A loop threonine lay at the centre of the site, touched by both chains of the starting antibody Fv. It belonged to the target, a carbohydrate-binding protein from an unclassified Streptomyces, of which the sequence below may represent one domain.

Target sequence: MTRAENFDDYGAISLVDESKASGTAVSATADGAWLKFTDARLITGASTVTARLAGAAGTLQVRPGSPTGRLLGTAHFDGTSSPYSYDTVTAPLTGAAKGVRNVCLVLSKGLRLSTFNLGPVSGG

Starting design: VH: QVQLQQSGAELMKPGASVKISCKATGYTYTDDYAEWVKQRPGHGLEWIGEIEPSEGETNYNEKFKGKATFTADTSSNTAYMQLSSLTSEDSAVYYCARRIFTREIPGFYWGQGTSVTVSS VL: DIKMTQSPSSMYASLGERVTITCKASQDILNFLSWFQQKPGKSPKTLIYRATSLGDGVPSRFSGSGSGQDYSLTISSLEYEDMGIYYCLQFLESPYTFGSGTKLEIK

Modelled complex:
């Protein structure tokens, strides 16, 4: 489980309140907004992405190396009625090449992302 | 001041192979891709494929599989494209480009082009 | 493959005129579209990166707009040095594909 605001680099992202009371989430301010995470453990052995999303309907793509790296998979989000209402979506991933050190998430405009997980299957 | 310098023009015989280089300077190497593009008169621009230089991941346009082979040397920040079994259809200007995703120097940066002429 | 439909294929315009060139993608490309200018005998030059970001050293009379499948390049006031061929490129999905080009000529 990775917090979305713990990115190492980004484009077209704003930090927003996760809830009215507490927490932080990231909001995509344009199509093609992106987050980069340099922890190789995130992408190693990953066959799924699970994302906790709010806001506008859209997509979250997982790509190795850079925001335009080979597409590993796409999570489709139907949207929620408010920016504080979250649903969890899951999508399959093809495997990244060995030695990939970074993972990038590419978001459509209006998505709010609080957390995500890349894995085969987490134990819980 | 990202700059890409390609190797010089090549005059080749049919059936030969040629290797074109593309050296990047003006930035610290990152996880980006070297793009290769073909331009023939009257044919516009055509994407050949790409390589991620640090890990060697390649992605080829299916049309150019078997024709083009990409390699890279991270110590010199240089990408290479080899064209094999040359025919007159391979006569073109070949461009390299780098697309960079960082906060500091994002963009698409082009080399000056390498002319390859294959005698008929 | 994502098809890029670029319009017009050629045009004449006068100095100082506002010029608009369009590209339509066959599917949503999430602003992964760039605009390039190529002058005769020269390599392409990046004008716009990722739909709206102005390239390094590019004059502010150039701008990019659009989203989804529909993208535009605008020159607010045409100058003589803007003559050339303009291309779009989608780089979301392999194979990356260029528009067919727009030849811009000055009256």
């Amino acid at each position: 489980m990775t917090r979305a605001e713990n990115f190492d680099d980004y484009g077209a992202i704003s930090l927003v309140d996760e809830s009215k009371a507490s927490g932080t989430a990231v909001s995509a301010t344009a199509d093609g907004a992106w987050l980069k995470f340099t922890d190789a453990r995130l992408i190693t052995g990953a066959s799924t992405v699970t994302a906790r999303l709010a806001g506008a309907a859209g997509t979250l793509q997982v790509r190795p190396g850079s925001p335009t790296g080979r597409l590993l998979g796409t999570a489709h989000f139907d949207g929620t009625s408010s920016p504080y209402s979250y649903d969890t979506v899951t999508a399959p991933l093809t495997g990244a090449a060995k030695g990939v050190r970074n993972v990038c998430l590419v978001l459509s405009k209006g998505l709010r992302l609080s957390t995500f997980n890349l894995g085969p299957v987490s134990g819980g | 001041q990202v700059q890409l310098q390609q190797s010089g023009a090549e005059l080749m015989k049919p059936g030969a192979s040629v290797k074109i280089s593309c050296k990047a300077t003006g930035y610290t190497y990152t996880d980006d891709y070297a793009e290769w593009v073909k331009q023939r008169p009257g044919h516009g621009l055509e994407w050949i494929g790409e390589i991620e230089p640090s890990e060697g991941e390649t992605n080829y346009n299916e049309k150019f599989k078997g024709k083009a082979t990409f390699t890279a040397d991270t110590s010199s920040n240089t990408a290479y494209m080899q064209l094999s079994s040359l025919t007159s259809e391979d006569s073109a200007v070949y461009y390299c480009a780098r697309r960079i995703f960082t906060r500091e120097i994002p963009g698409f940066y082009w080399g000056q082009g390498t002319s390859v002429t294959v005698s008929s | 493959d994502i098809k890029m439909t670029q319009s017009p294929s050629s045009m004449y315009a006068s100095l100082g005129e506002r010029v608009t060139i369009t590209c339509k993608a066959s599917q949503d490309i999430l602003n992964f579209l760039s605009w390039f200018q190529q002058k005769p005998g020269k390599s392409p030059k990046t004008l716009i990166y990722r739909a709206t970001s102005l390239g390094d050293g590019v004059p502010s009379r150039f701008s990019g707009s659009g989203s989804g499948q529909d993208y535009s390049l605008t020159i607010s006031s045409l100058e003589y040095e803007d003559m050339g061929i303009y291309y779009c490129l989608q780089f979301l999905e392999s194979p990356y594909t260029f528009g067919s080009g727009t030849k811009l000529e000055i009256k």

All structures were generated by modelling, and the effects on binding were predicted from them rather than measured. Residues are numbered sequentially along each chain, without an antibody numbering scheme. Each variant was made from the best design so far, the incumbent, and compared with it.

## Light E93K

The mutation E93K reversed the charge of light Glu93, a CDR-L3 residue resting against target Leu71. The modelled interface deteriorated sharply, and the starting design remained the incumbent. No reliable pose emerged, although repulsion between the lysine and nearby target Arg63 was a plausible cause.

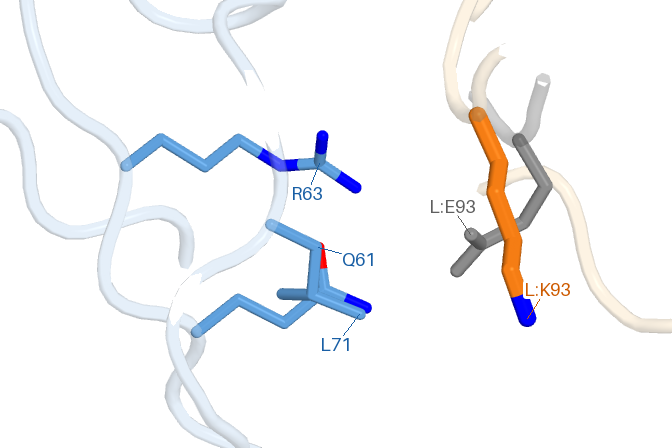
Light E93K is shown with the old side chain in gray, the new one in orange, and target Gln61, Arg63 and Leu71 in blue. Throughout, dashed lines are the polar contacts of just the one model drawn; the text follows the consensus of the predictions, so the two can differ.

## Light F32I

Light Phe32, in CDR-L1, lay against target Pro67, Thr68 and Val106, and F32I exchanged its ring for a branched aliphatic group. A severe deterioration followed. The variant could not be placed with confidence, suggesting that hydrophobicity alone could not replace a flat ring against proline.

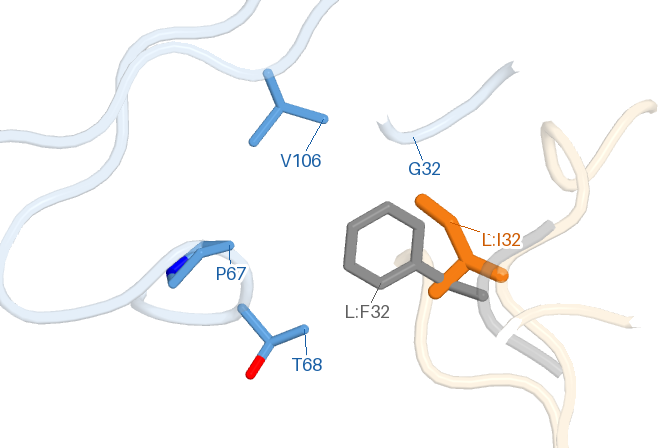
Light F32I is overlaid on the earlier pose, beside target Gly32, Pro67, Thr68 and Val106.

## Heavy E52L

Heavy Glu52, in CDR-H2, had no persistent contact with the target before E52L made it hydrophobic. The modelled interface became far worse, and no dependable pose was found. The contacts did not explain this result.

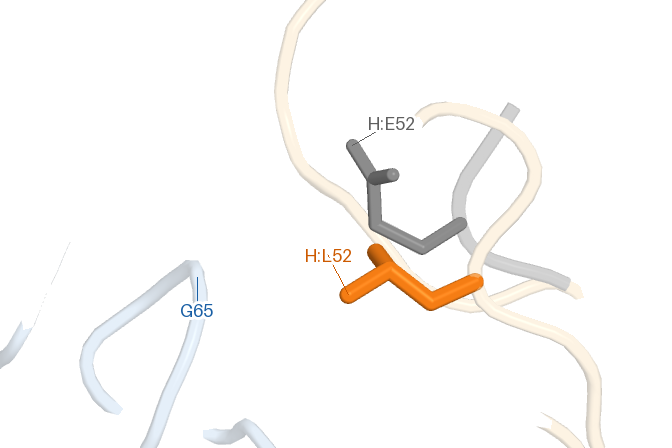
Heavy E52L is shown near target Gly65.

## Light F32T

In F32T, a small polar residue replaced the light-chain ring that covered target Pro67, Thr68 and Val106. This greatly degraded the modelled interface and left the pose uncertain. Threonine and isoleucine differ in polarity but fared alike, so the missing aromatic surface was the likelier cause.

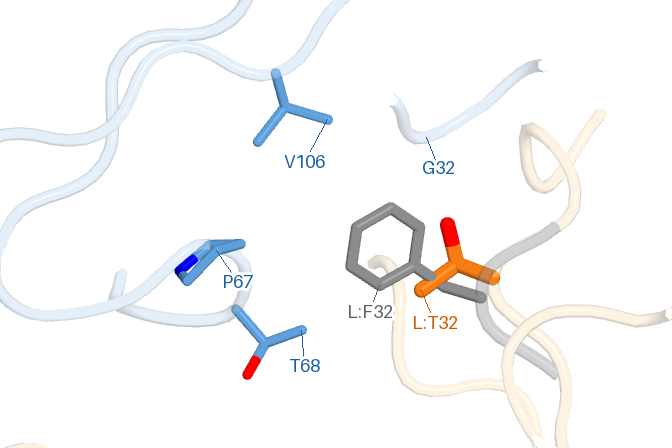
Light F32T is superimposed on the earlier pose, with target Gly32, Pro67, Thr68 and Val106.

## Light R50N

The mutation R50N shortened and neutralised light Arg50, which reached from CDR-L2 to hydrogen-bond with the backbone of target Gly32. The modelled interface deteriorated steeply. No trustworthy pose was available to inspect, but asparagine may have been too short to make the same bond.

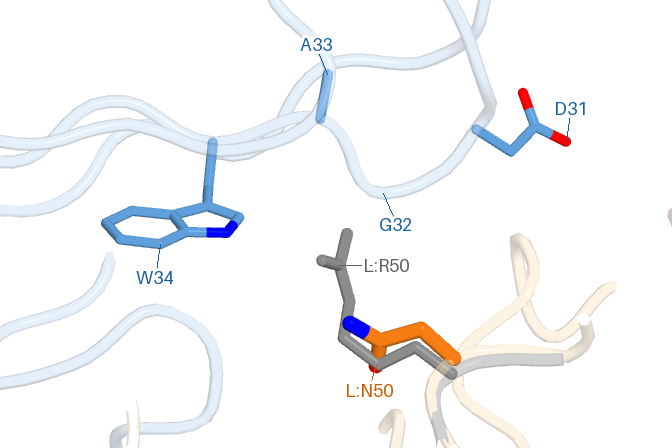
Light R50N is laid over the earlier pose, near target Asp31, Gly32, Ala33 and Trp34.

## Heavy T102S

Heavy Thr102, in CDR-H3, made no lasting target contact, and T102S removed its methyl group. The modelled interface improved, and this variant became the incumbent.

The serine only grazed target Asp9 and Trp34. Elsewhere, heavy Tyr33 moved its packing from target Gly69 to Ser66, heavy Glu57 lost a salt bridge to target Arg70, and heavy Arg99 lost its hydrogen bond to the backbone of target Thr68. These changes offered no clear explanation, though an unbranched side chain may have let the loop settle more easily.

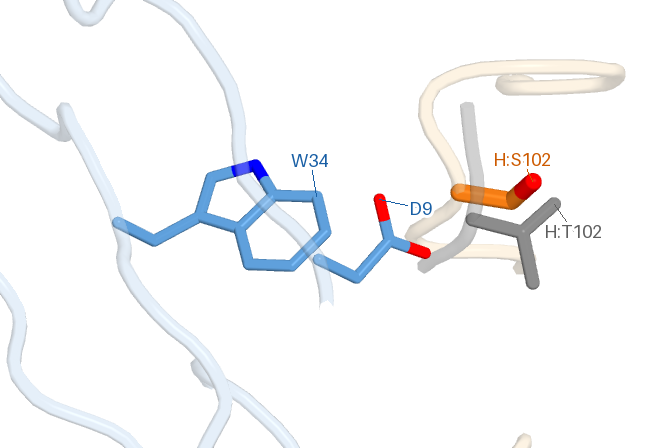
Heavy T102S is shown beside target Asp9 and Trp34.

## Heavy F101H

Heavy Phe101, also in CDR-H3, nestled against target Trp34, Pro67 and Thr68, and F101H substituted a smaller, polar ring. The result was a much poorer modelled interface, with no confidently defined pose. Imidazole probably failed to reproduce the fit of the phenyl ring in this patch.

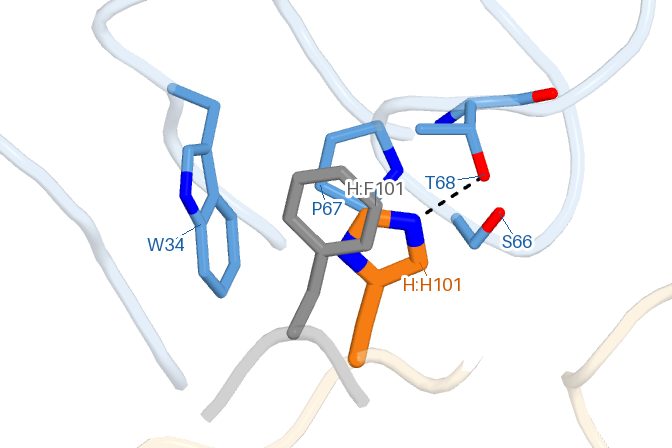
Heavy F101H appears with target Trp34, Ser66, Pro67 and Thr68.

## Heavy R99K

The mutation R99K kept the positive charge of heavy Arg99, a CDR-H3 residue hydrogen-bonded to target Thr68. It improved the modelled interface, making heavy R99K/T102S the incumbent.

Lysine retained the hydrogen bond and also packed against the threonine, while heavy Tyr33 regained contact with target Gly69. A compact amine may have fitted beside this target loop more comfortably than the broad guanidinium group.

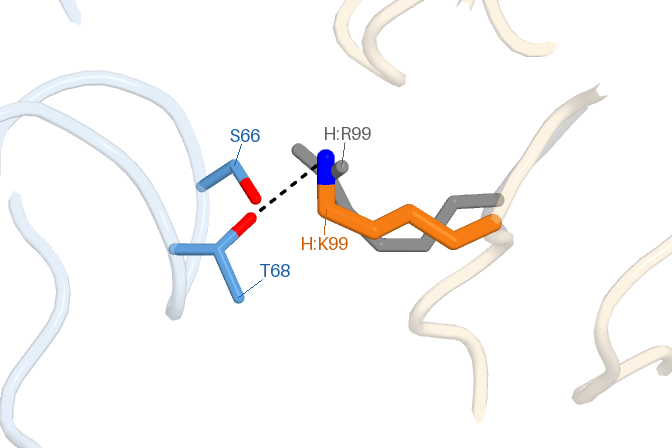
Heavy R99K is shown next to target Ser66 and Thr68.

## Heavy K99A

In K99A, the heavy-chain lysine that bonded to and leaned on target Thr68 was cut back to alanine. The modelled interface deteriorated greatly, so lysine stayed. Alanine held no consistent contact, the pose shifted, and light Leu30 lost its packing against target Asp31. A long hydrogen-bond donor here apparently helped to position the whole Fv.

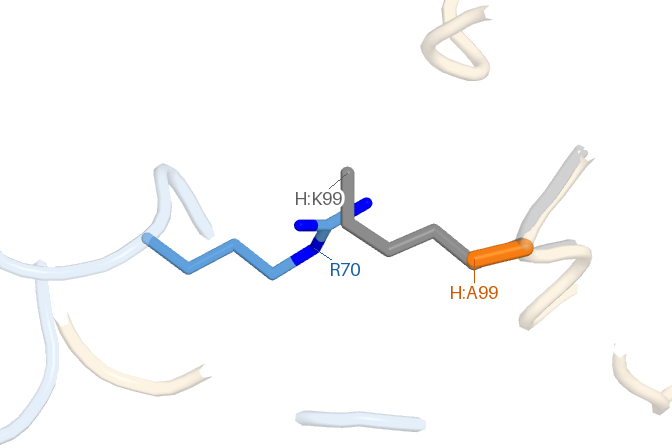
Heavy K99A is shown near target Arg70, with the old binder overlaid on the new pose.

## Heavy R103F

Heavy Arg103, in CDR-H3, formed a salt bridge with target Asp9, bonded to it through its own backbone, and lay against target Tyr10. With R103F, the modelled interface worsened drastically.

Of those contacts, only the backbone hydrogen bond survived. Target Arg101 also changed partners, leaving heavy Glu57 for heavy Asp31 and Ser54. The new pairings apparently could not offset the lost charge pairing and packing at position 103.

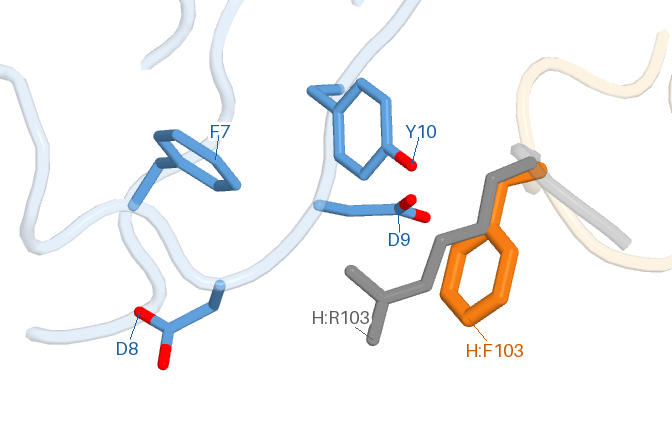
Heavy R103F appears alongside target Phe7, Asp8, Asp9 and Tyr10.

## Heavy F101D

The mutation F101D placed a carboxylate where heavy Phe101 met target Trp34, Pro67 and Thr68. The modelled interface deteriorated, though less than with histidine.

Aspartate lost the tryptophan contact but kept the others and hydrogen-bonded to target Thr68. That threonine also gained a backbone bond from heavy Lys99 and packing from light Phe91, whereas light Leu30 and Phe32 lost contacts with target Gly32. The added interactions may have partly compensated for the missing ring.

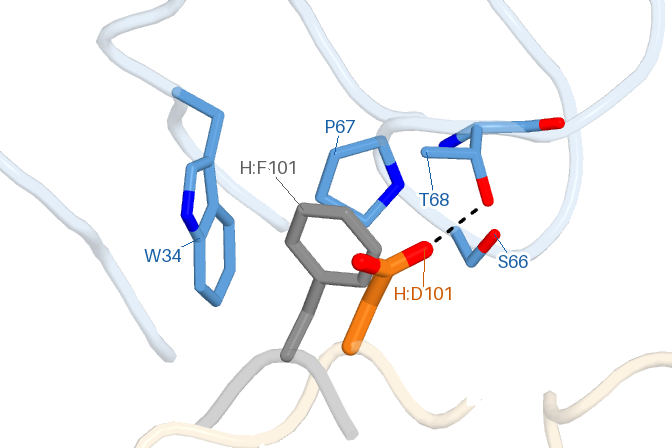
Heavy F101D is shown among target Trp34, Ser66, Pro67 and Thr68.

## Heavy R103G

In R103G, heavy Arg103 lost the side chain that engaged target Asp9 and Tyr10. The deterioration was large. Glycine kept no stable contact, not even the backbone bond, perhaps because the loop became more flexible. Together with R103F, this pointed to a need for both reach and positive charge.

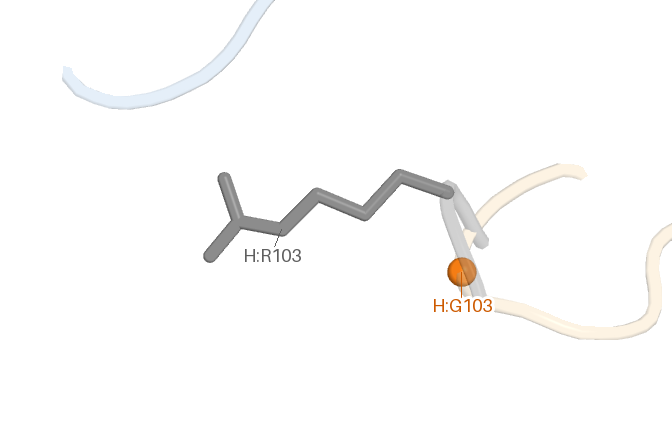
Heavy R103G is shown with the old binder laid over the new pose and no target residue close enough to draw.

## Light L30F

Light Leu30, in CDR-L1, touched target Asp31 and Ser108 and shared a main-chain hydrogen bond with target Gly32. Enlarging it through L30F made the modelled interface worse.

Phenylalanine lost the serine contact while keeping the others. In addition, light Phe32 parted from target Pro67, and light Arg50 lost its bond to target Gly32. The bulkier ring probably disturbed the seating of its neighbours.

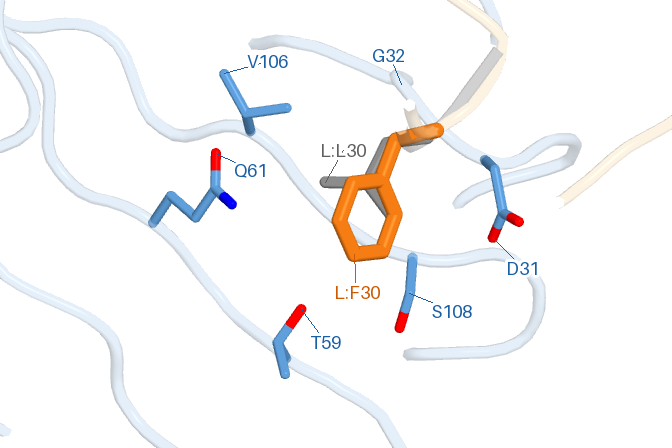
Light L30F appears with target residues including Asp31, Gly32, Val106 and Ser108.

## Heavy F101Y

The mutation F101Y added a hydroxyl to the heavy-chain ring lying against target Trp34, Pro67 and Thr68. The modelled interface deteriorated severely.

Tyrosine kept the proline and threonine contacts but lost the tryptophan, and light Leu30 no longer packed against target Asp31. There may have been no room for the hydroxyl. No replacement at heavy position 101 showed packing against target Trp34, which suggested that this contact underlay the preference for phenylalanine.

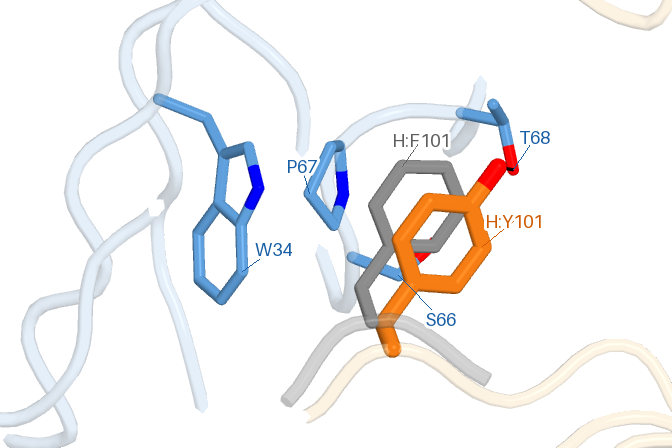
Heavy F101Y is shown beside target Trp34, Ser66, Pro67 and Thr68.

## Light L30G

In L30G, light Leu30 was stripped of the side chain that met target Asp31 and Ser108. A far poorer modelled interface resulted. Glycine merely brushed target Asp31 and Gly32, the main-chain bond disappeared, and heavy Glu57 lost its salt bridge to target Arg101. Since a larger residue had also fared worse, leucine seemed well sized for the space.

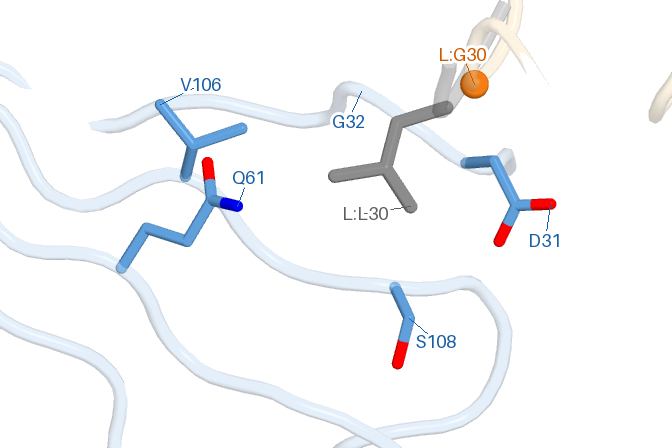
Light L30G appears near target Asp31, Gly32, Gln61, Val106 and Ser108.

## Heavy Y29L

Heavy Tyr29, in CDR-H1, had no sustained target contact when Y29L replaced it. The modelled interface deteriorated, and the incumbent was retained.

Leucine likewise stayed off the target, but heavy Asp31 lost its hydrogen bond to target Asn102, and heavy Tyr33 and Glu55 lost their packing against target Gly69 and Arg101, respectively. The tyrosine may have supported the binding loops from behind.

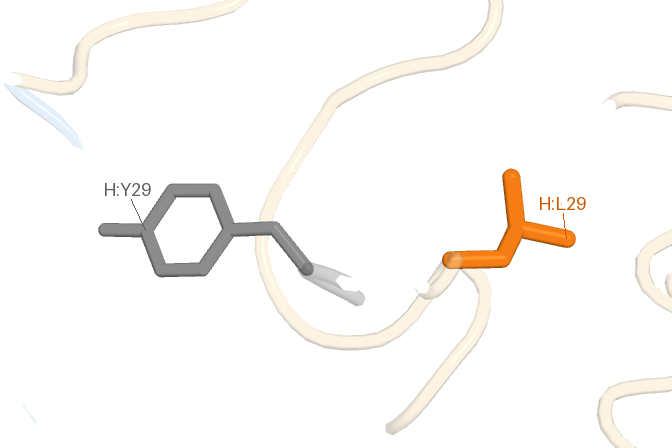
Heavy Y29L is shown with the old binder superimposed on the new pose and no target residue within drawing range.

## The final design and the target's preferences

The best design was heavy R99K/T102S, with an unchanged light chain. Its interface was predicted with confidence and was far better than that of the starting design.

Final design: VH: QVQLQQSGAELMKPGASVKISCKATGYTYTDDYAEWVKQRPGHGLEWIGEIEPSEGETNYNEKFKGKATFTADTSSNTAYMQLSSLTSEDSAVYYCARKIFSREIPGFYWGQGTSVTVSS VL: DIKMTQSPSSMYASLGERVTITCKASQDILNFLSWFQQKPGKSPKTLIYRATSLGDGVPSRFSGSGSGQDYSLTISSLEYEDMGIYYCLQFLESPYTFGSGTKLEIK

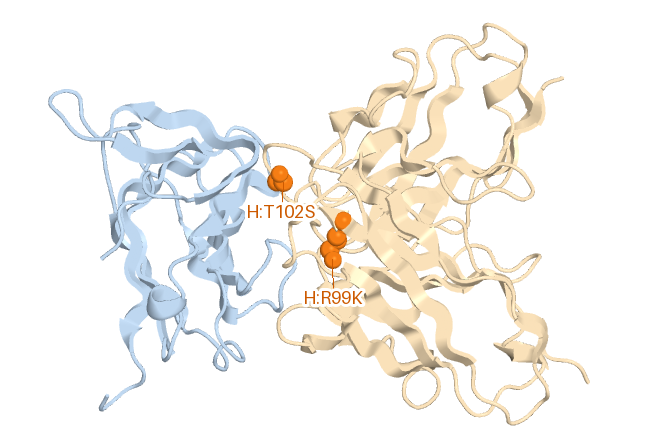
The final complex is shown with the target in pale blue, the binder in pale orange, and the heavy R99K/T102S side chains as orange spheres.

The predictions favored a binder that enclosed target Pro67 and Thr68 with phenylalanines at heavy 101 and light 32, the former also reaching target Trp34. They favored a long donor to target Thr68 at heavy 99, with lysine ahead of arginine, and serine over threonine at heavy 102. Around this centre, they preferred arginine at heavy 103 for target Asp9 and Tyr10, arginine at light 50 for the backbone of target Gly32, and a medium-sized leucine at light 30. Acidic residues complemented the basic parts of the site: in the final model, light Glu93, heavy Glu57 and heavy Asp31 paired with target Arg63, Arg101 and Lys36, respectively, although only light 93 was varied.

The predictions disfavored replacing either phenylalanine, even conservatively, as well as removing the basic contact side chains, resizing light Leu30 or making light 93 positive. They also disfavored leucine in place of heavy Tyr29 or Glu52, so a lack of direct contact did not mean that a position was free to change.